Mutating a minibinder against LptA

The target is LptA, the lipopolysaccharide export system chaperone component from Pseudomonadota.

Target sequence: MLRKILVCTIATLALAGVAGAQDMQLRLGDSLNLSQSQLEITSDSLDVDQETGVSTFGGGVVASQGGMRLTAENLRIEYSENPEDGRQRIDRLVADGGVTMVTDHEAVEARQAVYSLAEQTLEMTGDVVMVQGANVLAGERFFADLRAGTGRMSGQVRTLIDLE

Starting binder sequence: DSDRKKKFLFWYLYNDDKILGFVFEIETVNGKPKYTLIIKIFDNEKELEELFEKIAEDALDEDNVEIEFLDLNN

Backbone model:
Amino acid sequence: MLRKILVCTIATLALAGVAGAQDMQLRLGDSLNLSQSQLEITSDSLDVDQETGVSTFGGGVVASQGGMRLTAENLRIEYSENPEDGRQRIDRLVADGGVTMVTDHEAVEARQAVYSLAEQTLEMTGDVVMVQGANVLAGERFFADLRAGTGRMSGQVRTLIDLE
Amino acid sequence: DSDRKKKFLFWYLYNDDKILGFVFEIETVNGKPKYTLIIKIFDNEKELEELFEKIAEDALDEDNVEIEFLDLNN
């Protein structure tokens, strides 16, 4: 429902003539504290780069954790070495090829998303459009601190009017 | 059906004071694969072992299932 409404709204909305602020702070819904939930990633394909060990999931990628569901064409897991003990850890997940993220209260579309498991942060970039309640926002970058329940839209931020 | 296969890979990594558990499932139906990776954070090895054992036990109730545990902490 929200994806169809969001796409339809983009196609039919006249952009507001008011230039948006450089940044816009947002309060996210209560369901975004996801640190205690398992992360599940499903896809139709998996490519592993033998030189780097990087795994790329592709073909109908769905990632979910708690109340958040993300879809993409590709998702890769990037690892790093813990400098204190030399052990591998997951640094971040990178999704691209057109990304949609949905919670109970928000829907966001973008070209790419970067998720940090350790920091519980999400950054979405590239033609970002967000629906939150009756609000439709557009910008170049969306950053969310999922533990704090806060977000920031930046880069030519525009409020779009949801016209019938 | 005899054209369905599953393979599970289990491993874990330490991340600060926590343990990241990984369960990787490859399900092939009529030659078409579906990949699923589950990542979950555990406070201790006992909780991780309980989840891994439960998943493995459920999987062994099915035909054509292969299970492998990896040790990546050497």

All structures and changes in binding described here are predictions, not measurements.

The first mutant changes Y to R at position 35, in the binder's third strand. Y35 makes a backbone hydrogen bond with target S43 and rests against D44, S45, L46 and F57. The mutation is predicted to weaken binding, so the starting design remains the incumbent, the best so far. No reliable bound structure emerges, but a charged arginine is probably a poor substitute for an aromatic ring beside the target's nonpolar L46 and F57.

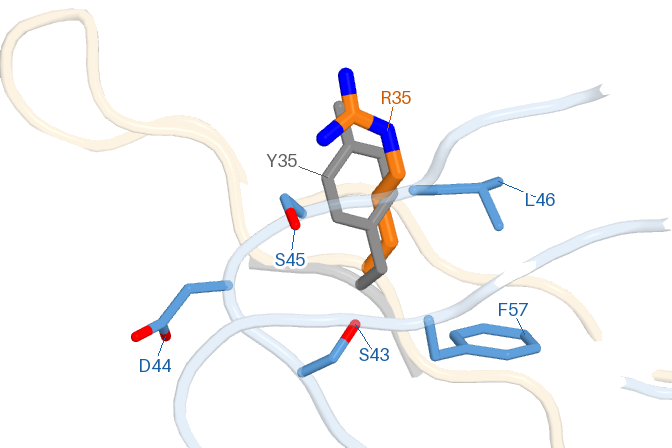
Y to R at position 35, overlaid on the starting pose, with the old side chain gray, the new one orange and target S43, D44, S45, L46 and F57 blue. Here and below, any dashes link polar atoms that lie close in one sampled model; the text follows the consensus of the predictions, so the two can differ.

Next comes P to L at position 33, where the binder's proline only grazes target D44. This is computed to be unfavorable, and proline stays. The mutant's placement is uncertain, and so faint an original contact does not explain the loss.

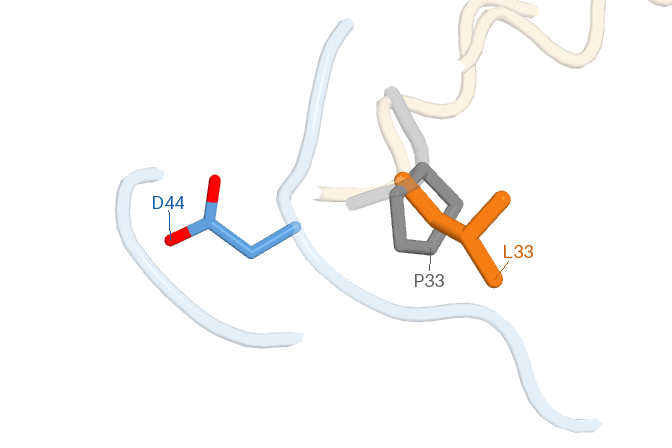
P to L at position 33, beside target D44.

Binder L37 pairs its backbone with target I41 and sets its side chain against F57. Changing L to P at position 37 is expected to reduce affinity. The complex cannot be modelled with confidence, but proline lacks an amide hydrogen and fits strands poorly, so it likely disrupts the pairing.

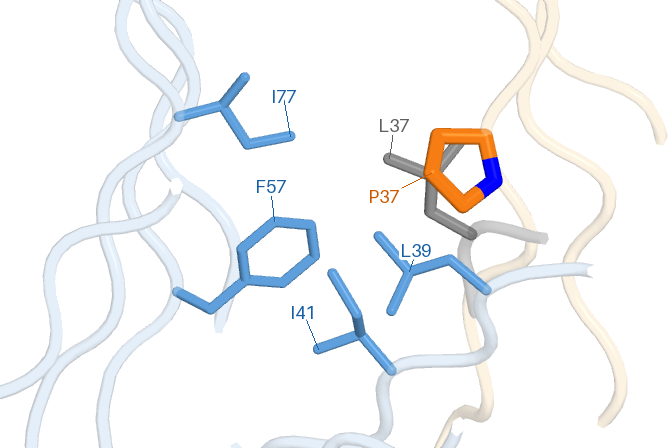
L to P at position 37, with target L39, I41, F57 and I77.

One residue along, I to Y at position 38 replaces a side chain lying against target Q38 and E40. The mutant is predicted to bind more weakly and is set aside. Its contacts are unresolved; the rigid ring may be hard to accommodate between these polar neighbors.

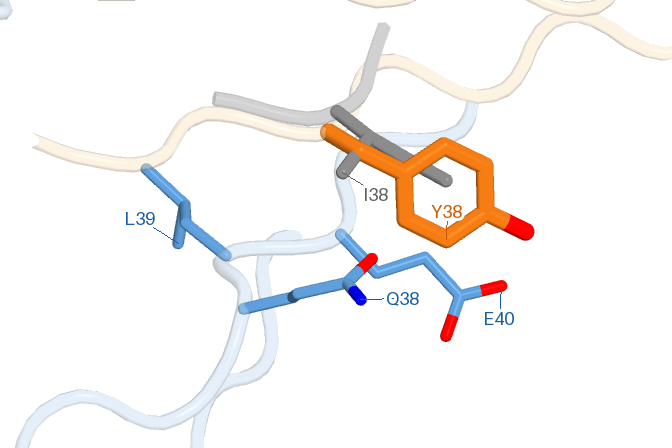
I to Y at position 38, with target Q38, L39 and E40.

Binder I39 meets target L39 through both a backbone hydrogen bond and side-chain packing. I to F at position 39 is computed to be unfavorable. There is no dependable model of the new interface, but since both residues are hydrophobic, size or shape is the likelier problem.

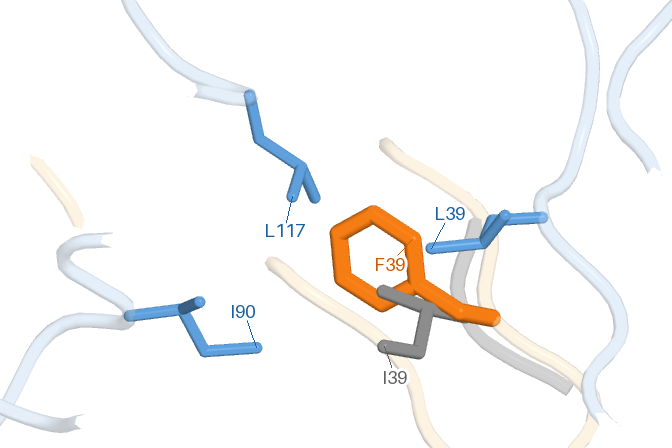
I to F at position 39, overlaid on the starting pose near target L39, I90 and L117.

Another mutant has L to S at position 37, replacing the leucine that pairs with target I41 and touches F57. It is predicted to bind more weakly, with no clear docking arrangement. Serine can still make backbone hydrogen bonds, which suggests that leucine's nonpolar side chain matters too.

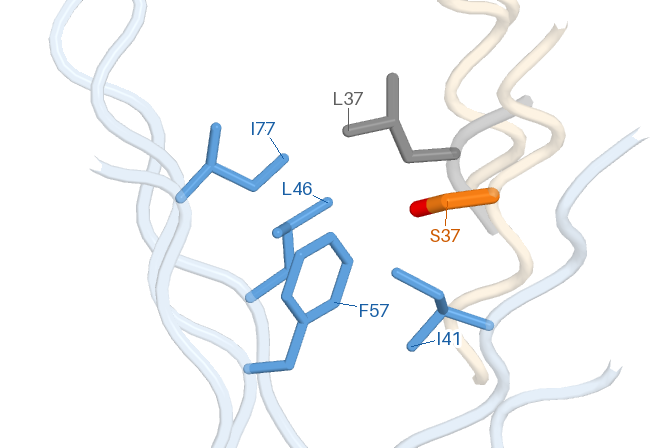
L to S at position 37, with target I41, L46, F57 and I77.

I to A at position 39 trims the side chain lying against target L39 to a methyl group. The mutation is expected to reduce affinity and leaves the binding geometry uncertain. With both phenylalanine and alanine faring worse, the site appears to prefer isoleucine's intermediate size and strand-favoring branched shape.

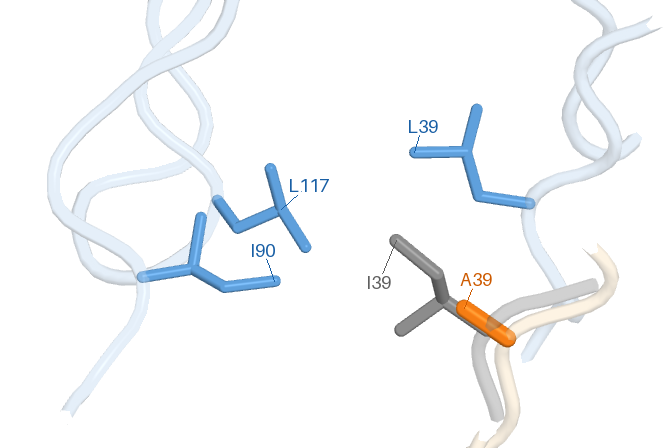
I to A at position 39, overlaid on the starting pose near target L39, I90 and L117.

With L to H at position 37, a polar ring takes leucine's place by target I41 and F57. This is predicted to weaken binding, and no trustworthy complex results. Bulk alone seems insufficient: the position probably needs both a hydrophobic side chain and a backbone free to pair. L37 is retained.

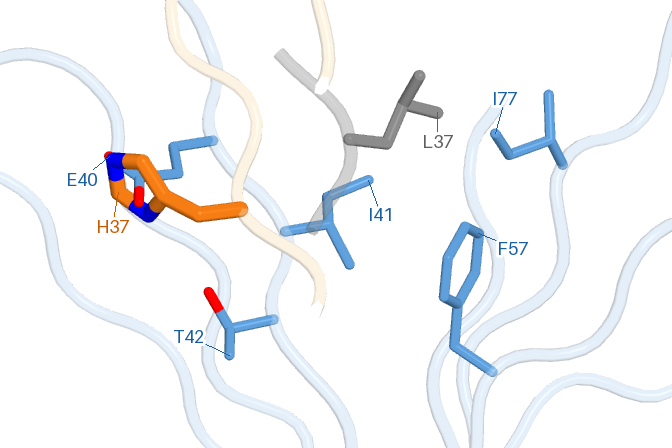
L to H at position 37, overlaid on the starting pose near target E40, I41, T42, F57 and I77.

Y to Q at position 35 removes the ring that covers target D44, S45, L46 and F57. The change is computed to be unfavorable, and the new contacts cannot be assigned. Neutral glutamine loses out as charged arginine does, pointing to lost aromatic packing as a shared cause.

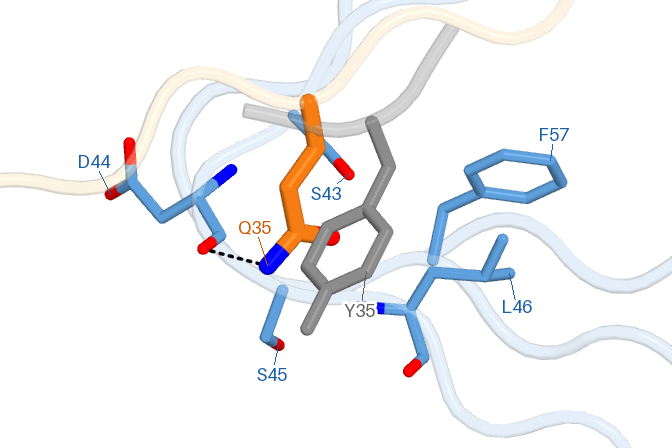
Y to Q at position 35, with target S43, D44, S45, L46 and F57.

Binder T36 sits against target E40. The mutant with T to Y at position 36 is predicted to bind more weakly, leaving the starting design as the incumbent. Without a well-defined complex the reason is tentative, but a small, branched threonine may fit this spot better than a large ring.

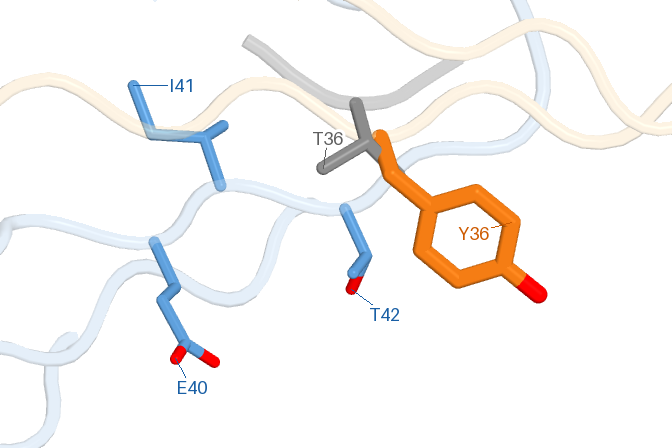
T to Y at position 36, with target E40, I41 and T42.

In the binder's first helix, L to W at position 51 alters a residue with no consistent target contact. The mutation is predicted to strengthen binding greatly, and this mutant becomes the incumbent. W51 forms a hydrogen bond to target Q38, and elsewhere binder K34 gains a salt bridge with target D44. Tryptophan reaches farther than leucine and carries a ring NH, which plausibly lets the helix join the interface.

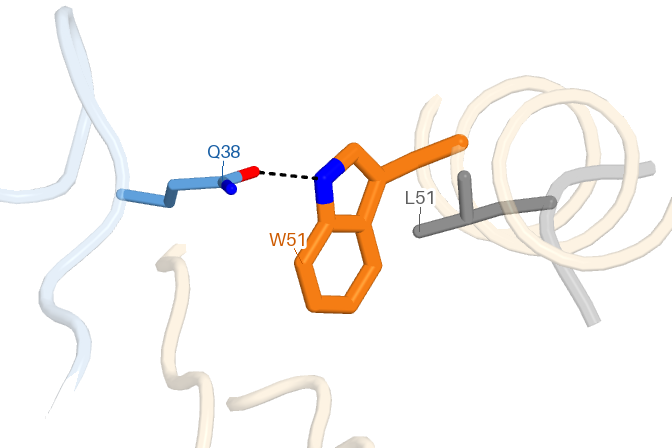
L to W at position 51, beside target Q38.

On that background, N to Q at position 15 lengthens a first-strand residue that just brushes target R89 and I90. This is expected to enhance affinity, and Q15 joins W51 in the incumbent. Glutamine lies against both target residues and hydrogen bonds to the I90 backbone, presumably because an extra methylene brings its amide within reach. Binder T36 also picks up target T42, while the salt bridge from binder K34 disappears.

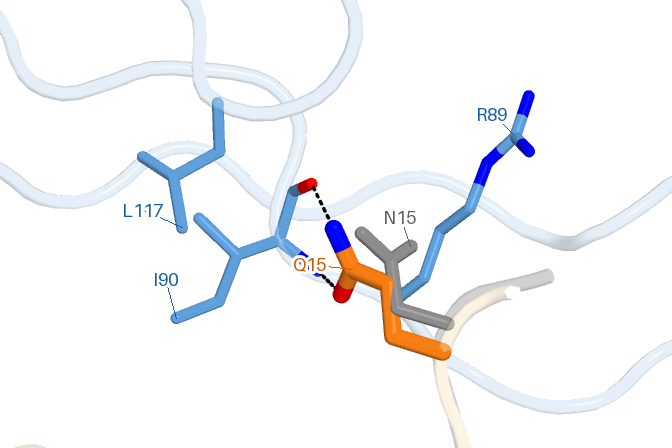
N to Q at position 15, with target R89, I90 and L117.

Back in the third strand, binder K40 leans on target Q38. K to L at position 40 is computed to be strongly unfavorable, so lysine stays. Leucine still touches Q38, and the contacts therefore do not account for the drop. Lysine's charge or flexibility may matter in these polar surroundings.

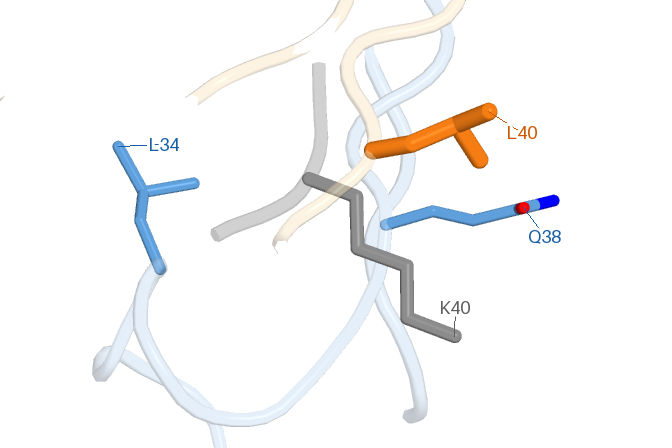
K to L at position 40, with target L34 and Q38.

I to R at position 38 replaces an isoleucine that, in the incumbent, contacts only target Q38. The mutant is predicted to bind more tightly and takes over as incumbent. R38 lies along target Q38 and E40 and forms a salt bridge with E40. Binder K40 also gains contact with target S37, and binder W51 settles against target Q38. Unlike the earlier tyrosine, arginine offers a flexible chain and a complementary charge, which likely explains the difference.

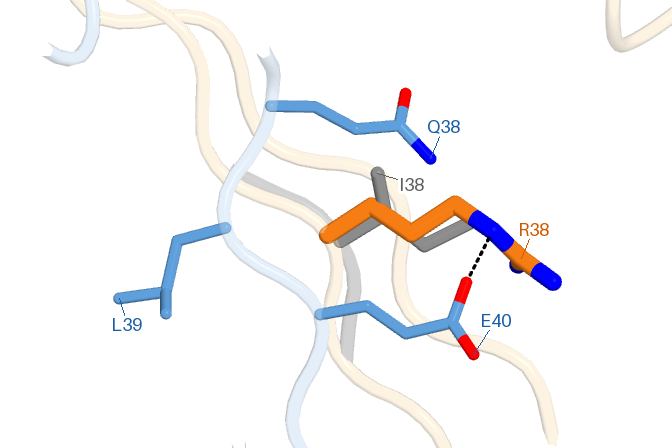
I to R at position 38, with target Q38, L39 and E40.

In the binder's second strand, F to L at position 24 shrinks a side chain touching target L46. Predicted binding is essentially unchanged, and the incumbent keeps F24. Leucine still reaches L46 and may be hydrophobic enough for the job, although binder K40 and W51 lose their packing against target S37 and Q38, respectively.

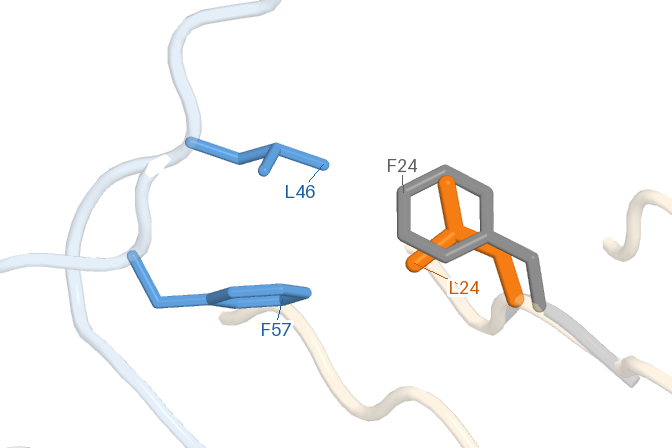
F to L at position 24, with target L46 and F57.

Binder L20 makes only glancing contact with target I90 and L117. L to V at position 20 is computed to be about neutral and is not carried forward. Binder V20 and Q15 now rest against target I90, and binder F24 against target F57. Added contacts evidently need not raise predicted affinity.

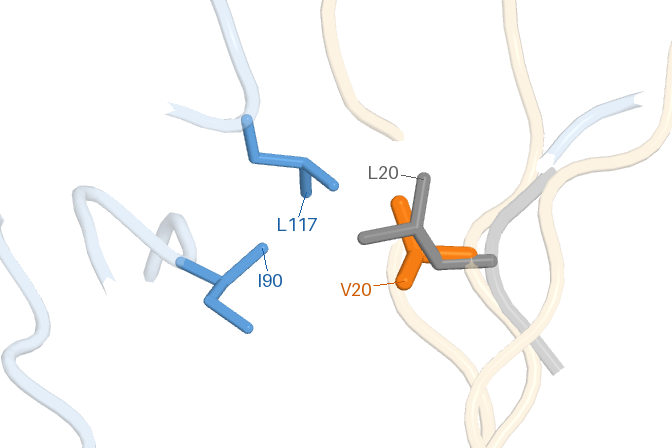
L to V at position 20, with target I90 and L117.

P to I at position 33 revisits the proline that skims target D44. Affinity is expected to stay about the same, so the incumbent stands. Isoleucine only brushes target S43 and D44. Proline thus seems dispensable here, and the contacts do not say why leucine, tried on the starting background, fares worse.

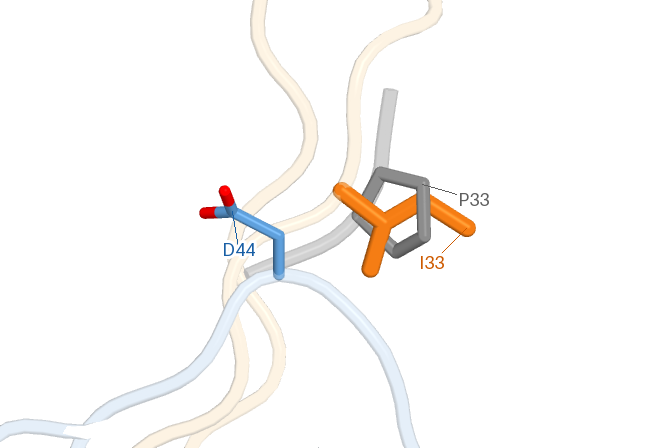
P to I at position 33, beside target D44.

The best design overall combines L to W at position 51, N to Q at position 15 and I to R at position 38. It is predicted to bind far more tightly than the start, with a confidently modelled interface.

Final binder sequence: DSDRKKKFLFWYLYQDDKILGFVFEIETVNGKPKYTLRIKIFDNEKELEEWFEKIAEDALDEDNVEIEFLDLNN

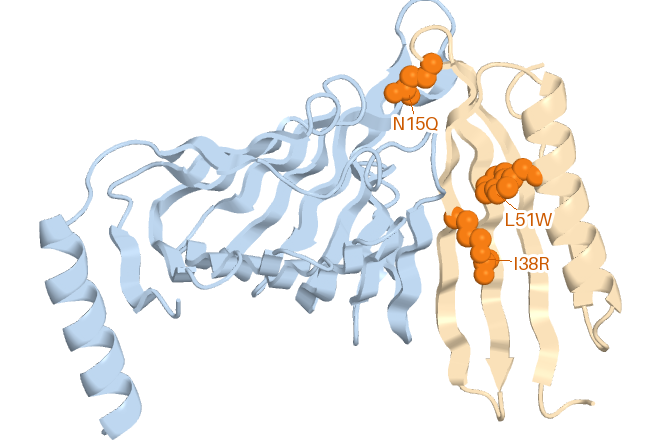
The final complex, with LptA pale blue, the binder pale orange and the side chains that differ from the start as orange spheres.

Against LptA, the predictions favor a paired strand, with binder Y35, L37, I39 and I41 making backbone hydrogen bonds to target S43, I41, L39 and L34, respectively. They prefer an aromatic ring at binder position 35 and medium-sized hydrophobic residues at 37 and 39. Position 24 accepts either phenylalanine or leucine against target L46.

Around that core, they favor side chains that reach polar partners: tryptophan at binder position 51 for target Q38, glutamine at 15 for the target I90 backbone, and arginine at 38 for target E40, with threonine kept at 36 and lysine at 40. They argue against proline or polar residues at 37, flexible polar residues at 35, a much larger or smaller residue at 39, tyrosine at 36 or 38, and leucine at 33 or, especially, 40.